Nanobody design against a DUF2922 protein

A loop phenylalanine is the only aromatic residue in this site on a DUF2922 domain-containing protein from Bacillales. The site also takes in a helix and neighboring strands. All structures and binding effects here were computed, and would need experiments to confirm them.

Target: MAKTLELNFMTETGKVSRLAIDNPKEPIDQAVVKQSMEQIIASNAFHSPNGNYTAVESARVIERNVTDYEIV

Starting nanobody: QVKLQESGGGLVQPGESLTLSCAVSVRGYSINILGWYRQAPGKQREMVASILSNGLIVYLDSVKGRFTVSRDNTKNTVKLQMNSLKPEDTAIYYCNANVRKSYGYENYWGQGTQVTVSS

Backbone model:
């Protein structure tokens, strides 16, 4: 199953903005994730409707599993 | 000493594909991020796809599964493969290089290439 790494950032307005990475390289190292998020912030290359990213807020890995039940 | 030249834009029909290419020349600096942005008339410029120096790739949610960014370090080229194009993808597409300077980072932009997806 494919996983998604969600990166959440504080922005200039104080609202949270998200970037998502599909199929992140595993194992996911928390320190590498934090370093990547800090690189994104320092670059000032990423913009949102709420302004530039200002701080790391959180990160999460999402794995969606679906079990289908046939109702006959 | 940073030069960016885009190519590959054009007029296409919905559902068709285009490949954008950017020739990147950076001398004396380390590249932090390479990527593509776009700007439609009346809208803010938005990130489409970016490659960080550690190889992490980030996409705009609306292009995931349709667009693929890649980098050829030997040719100093970054490409954007755009599949399943939609009218809402119509914009000027800009190549971006974010470079490490002695006291921070600086963004450089190409002149842009027009992508038009007719309805």
């Amino acid at each position: 199953m494919a996983k998604t790494l969600e990166l959440n950032f504080m922005t200039e307005t104080g609202k949270v903005s998200r970037l998502a990475i599909d199929n992140p390289k595993e194992p996911i190292d928390q320190a590498v994730v934090k370093q990547s998020m800090e690189q994104i912030i320092a670059s000032n290359a990423f913009h949102s409707p709420n302004g530039n990213y200002t701080a790391v807020e959180s990160a999460r890995v999402i794995e969606r599993n679906v079990t289908d039940y046939e109702i006959v | 000493q940073v030069k960016l030249q885009e190519s590959g834009g054009g007029l296409v029909q919905p559902g068709e594909s285009l490949t954008l290419s950017c020739a990147v020349s950076v001398r004396g600096y380390s590249i932090n991020i390479l990527g593509w942005y776009r700007q439609a008339p009346g809208k803010q410029r938005e990130m489409v796809a970016s490659i960080l120096s550690n190889g992490l790739i980030v996409y705009l949610d609306s292009v995931k599964g349709r667009f693929t960014v890649s980098r050829d370090n030997t040719k100093n080229t970054v490409k954007l493969q755009m599949n399943s194009l939609k009218p809402e993808d119509t914009a000027i597409y800009y190549c971006n290089a974010n470079v490490r300077k002695s006291y921070g980072y600086e963004n450089y932009w190409g002149q842009g290439t027009q992508v038009t997806v007719s309805s």

Numbering is sequential along each chain, not an antibody scheme. Changed residues always belong to the nanobody, and their contacts to the target.

1. The first candidate combined Y105F and N107L in CDR3. Y105 had packed against target A42 and S43, while N107 touched A45 and hydrogen-bonded to the N44 backbone. The result was a predicted loss, with no reliable binding pose. Both changes removed polar groups, and losing the backbone bond may have mattered.

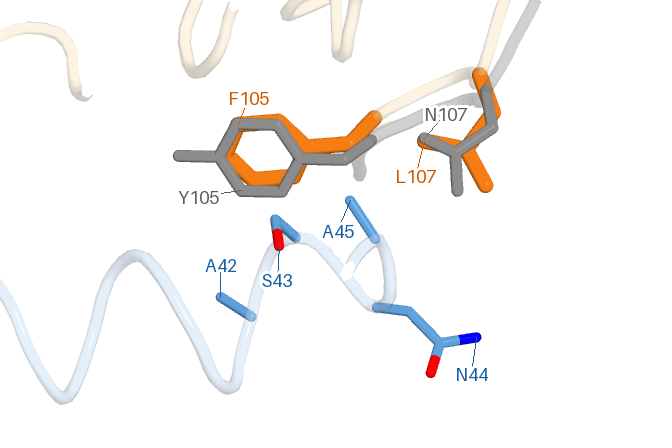
Y105F and N107L beside target A42 to A45, with old side chains gray, new ones orange and target residues blue. The close-ups each come from a single predicted structure, whose polar contacts are dashed; only those that persist from model to model count as bonds in the text.

2. L52F and I57L altered CDR2, where L52 lay against target S36, Q39 and I40, and I57 grazed I21. Predicted binding showed a loss. No dependable pose emerged, perhaps because a rigid ring fitted the helix less well than leucine.

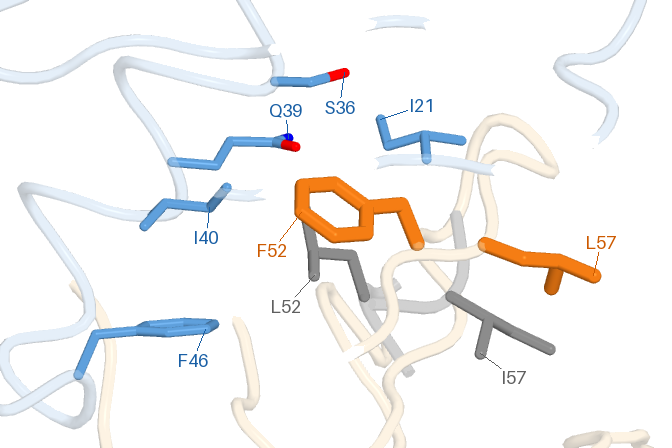
L52F and I57L with target I21, S36, Q39 and I40.

3. S53G, L56I and I57L came next, all in CDR2. S53 had hydrogen-bonded to target Q39, L56 packed on I21, and I57 brushed it. Predicted binding was essentially unchanged, so the starting design stayed. Positions 56 and 57 kept their contacts, while G53 and L52 lost their hold on Q39, which suggested those interactions were dispensable.

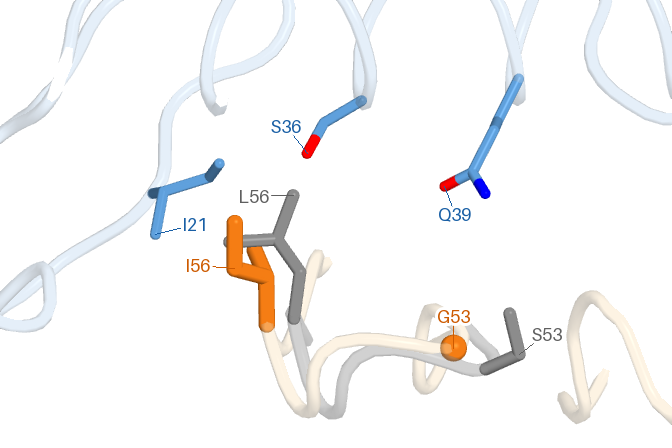
L56I and S53G near target I21, S36 and Q39.

4. L52Y and Y105Q replaced the residues covering target S36, Q39 and I40, and A42 and S43, respectively. They gave a predicted loss and no convincing pose. Extra bulk at 52 or weaker nonpolar packing at 105 could have been responsible.

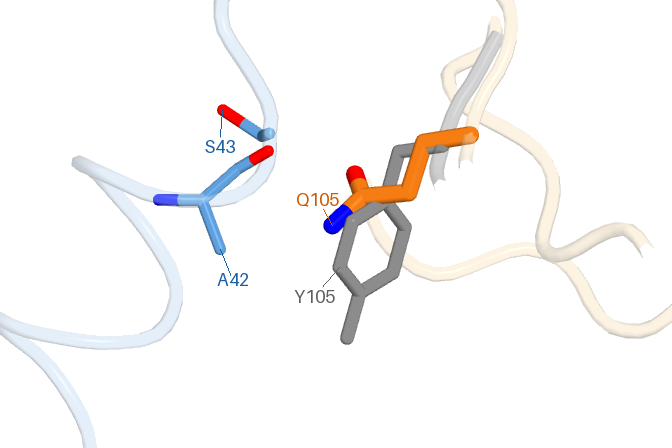
Y105Q near target A42 and S43, overlaid on the earlier design's pose.

5. This candidate carried V58L in CDR2 and N98Q in CDR3. V58 had rested on target L19 and I21; N98 touched S43 and A45 and bonded to the S43 backbone. A predicted loss followed, and the pose became uncertain. Each change added a carbon, possibly disturbing a close fit.

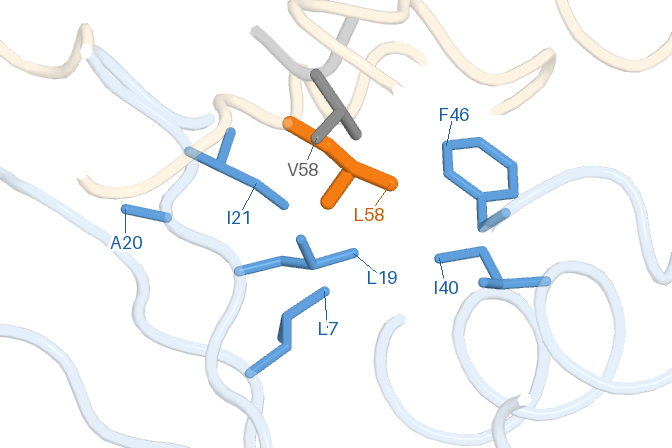
V58L among target L19, I21, I40 and F46.

6. I33L in CDR1 was paired with L56W. I33 had packed on target F46, and L56 only on I21. This brought a large predicted gain and became the current lead. L33 stayed on F46, while W56 reached target L5, I21, P24, K25, V32, V33 and S36 and hydrogen-bonded to the K25 backbone. Nanobody N32 and L52 loosened from Q39. The indole probably helped by filling a mostly nonpolar pocket while supplying a hydrogen-bond donor, though it was not tested alone.

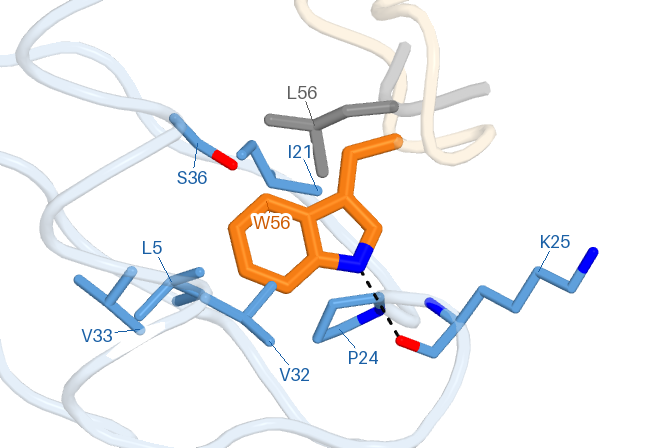
L56W with target L5, I21, P24, K25, V32, V33 and S36.

7. N32P in CDR1 arrived with N98H and Y105M. N32 had only skimmed target Q39 and S43, N98 packed on S43 and bonded to its backbone, and Y105 covered A42 and S43. A predicted gain made this the current lead. P32 packed on Q39, H98 kept the bond and added A45, and M105 retained both contacts. Nanobody V58 shifted from I21 to F46. Closer packing along the helix was a plausible shared explanation.

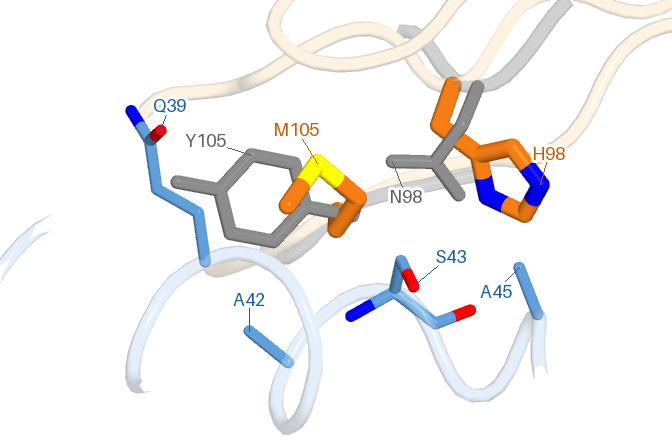
Y105M and N98H near target Q39, A42, S43 and A45.

8. L33F and L52F put rings in place of leucines that touched target F46 and I40, respectively. The outcome was a predicted loss. F33 spread over Q39, I40, S43, A45 and F46, and F52 added F46, but nanobody N54 lost its bond to S36 and M105 left A42. The added bulk may have displaced useful neighbors.

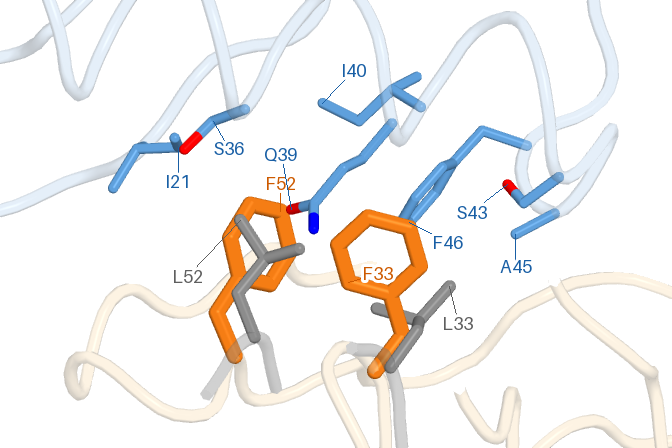
L33F and L52F around target Q39, I40, S43, A45 and F46.

9. L52R, I57F and V58I all fell in CDR2. L52 had contacted target I40, I57 lightly touched A20 to D22, and V58 sat on L19 and F46. The predicted loss was large, leaving no trustworthy pose. A charge beside nonpolar I40 was one likely cost, although the other changes could have contributed.

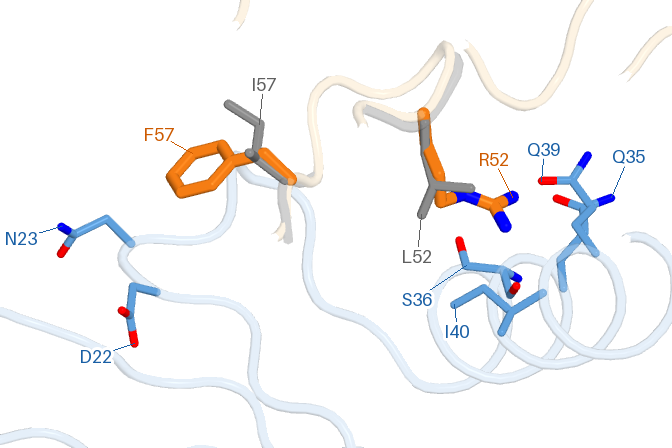
L52R and I57F near target D22, N23, S36 and I40, overlaid on the earlier design's pose.

10. P32E and L52F replaced the proline on target Q39 and the leucine on I40. Together they produced a large predicted loss. E32 hardly reached Q39, and F52 touched S36 and I40. Despite some new contacts elsewhere, the N54 bond to S36 disappeared again, as did H98 packing on A45 and M105 on A42. Both changes may have unsettled the fit along the helix.

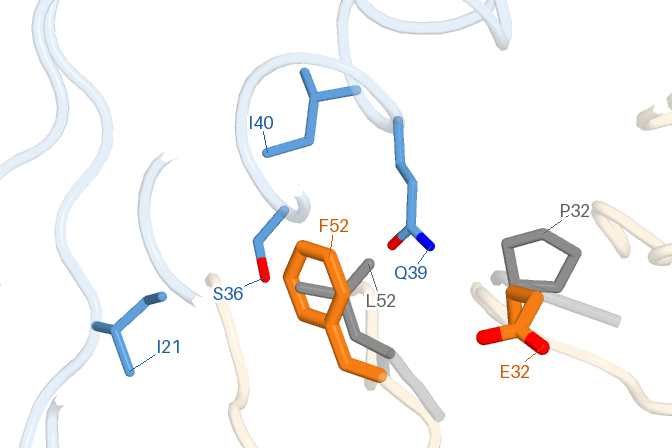
L52F and P32E with target S36, Q39 and I40.

11. P32N restored the original asparagine where proline had touched target Q39, and I57P replaced a residue skirting A20 to D22. This candidate showed a large predicted loss and lacked a reliable pose. Since an earlier lead had carried N32, suspicion fell on P57, whose ring could distort the backbone next to W56.

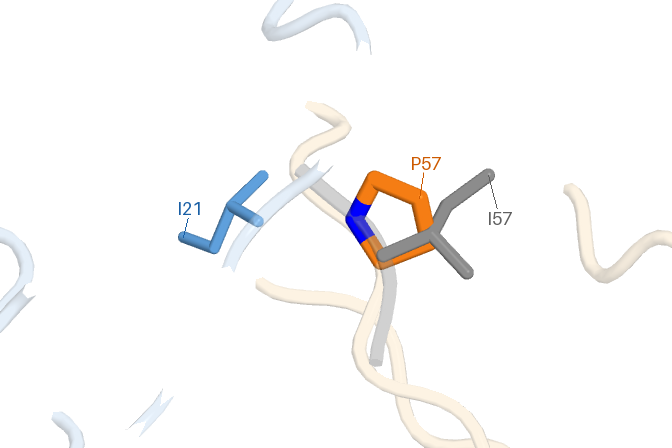
I57P near target I21.

12. L33I and H98S changed the leucine on target F46 and the histidine that packed on S43 and A45 and bonded to the S43 backbone. There was no clear predicted gain or loss, and the current lead stayed. I33 added I40, while S98 made only faint contact. Nanobody N107 took up a bond to the S43 backbone, perhaps compensating, although L52, N54 and V58 each lost a contact.

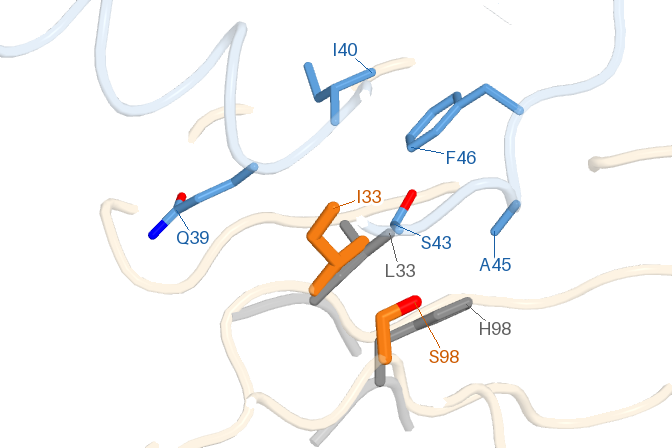
L33I and H98S around target I40, S43, A45 and F46.

13. G28D in CDR1 accompanied I57Y. G28 had no lasting target contact, and I57 only grazed A20 to D22. The pair yielded a predicted gain and became the current lead. D28 made no stable contact either, Y57 merely brushed I21 to N23, and nanobody Y37 lost its bond to the A45 backbone. The contacts did not explain the gain.

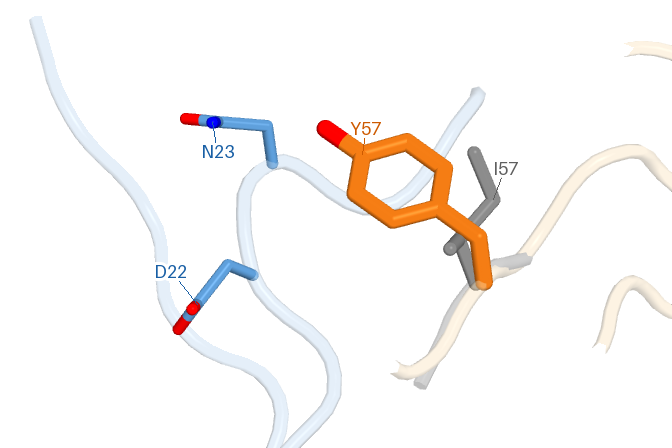
I57Y beside target D22 and N23.

14. W56L and H98L exchanged the tryptophan in the pocket around target I21 and the histidine on S43 and A45 for leucines. A large predicted loss resulted, with no credible pose. Leucine could neither span that pocket nor supply the side-chain bonds to the K25 and S43 backbones, which probably explained it.

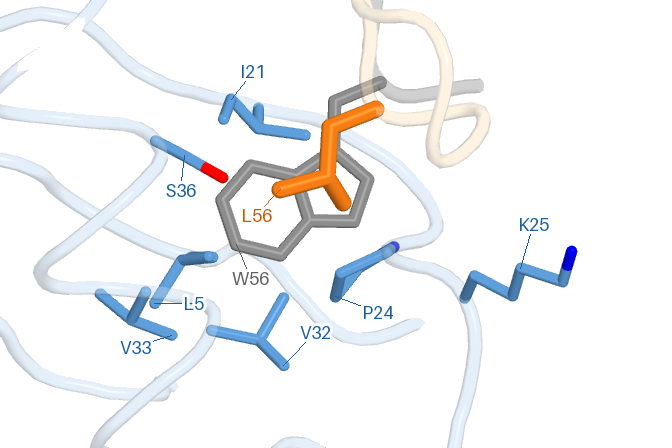
W56L with target L5, I21, P24, K25, V32, V33 and S36.

15. H98N and M105Y restored the starting residues at positions covering target A42, S43 and A45. The prediction was a loss. N98 touched only S43, without the backbone bond, and Y105 only A42. Nanobody Y37 gained contacts with A45, and W56 with I28. Histidine and methionine together apparently suited the helix end better.

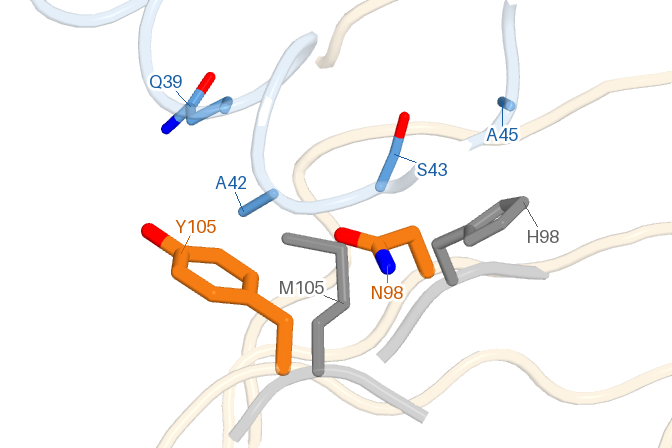
H98N and M105Y near target A42, S43 and A45.

16. L52Q and W56V changed the residue on target I40 and the one filling the I21 pocket and bonding to K25. They led to a large predicted loss, and no pose could be trusted. Valine probably left much of the pocket empty, while glutamine brought a polar group to a nonpolar contact.

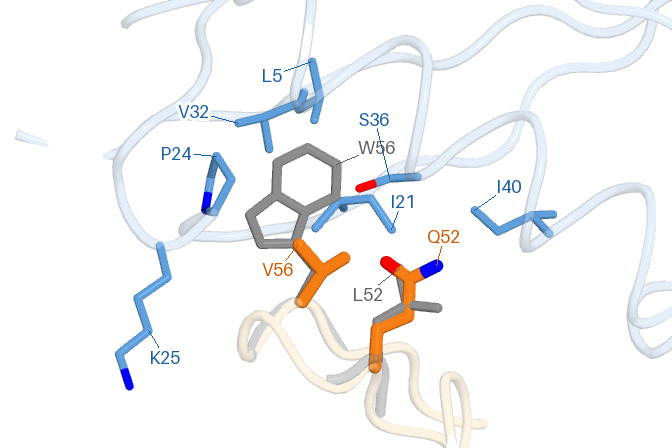
W56V and L52Q near target I21, P24, K25 and I40, overlaid on the earlier design's pose.

Candidate 13 was the best overall, with a confidently modelled interface and a large predicted gain over the start. It carried G28D, N32P, I33L, L56W, I57Y, N98H and Y105M.

Final nanobody: QVKLQESGGGLVQPGESLTLSCAVSVRDYSIPLLGWYRQAPGKQREMVASILSNGWYVYLDSVKGRFTVSRDNTKNTVKLQMNSLKPEDTAIYYCNAHVRKSYGMENYWGQGTQVTVSS

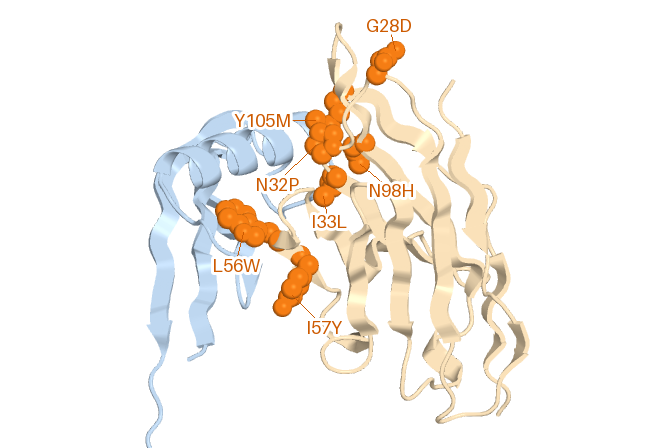
The final complex, with the target pale blue, the nanobody pale orange and the changed side chains as orange spheres.

The predictions favored, above all, tryptophan at nanobody position 56, filling the pocket around target I21 and bonding to the K25 backbone. Target F46 was best surrounded by modest side chains, namely nanobody L33, M47, S50 and V58, with L52 on target I40 and N54 bonding to S36. Along the helix, the preferred combination was P32 on target Q39, H98 on S43 and A45, and M105 on A42 and S43, though serine at 98 was tolerated alongside I33.

The predictions argued against aromatic, charged or polar replacements for L52, shrinking W56, and proline at 57. Each came with other changes, so those warnings remained inferences.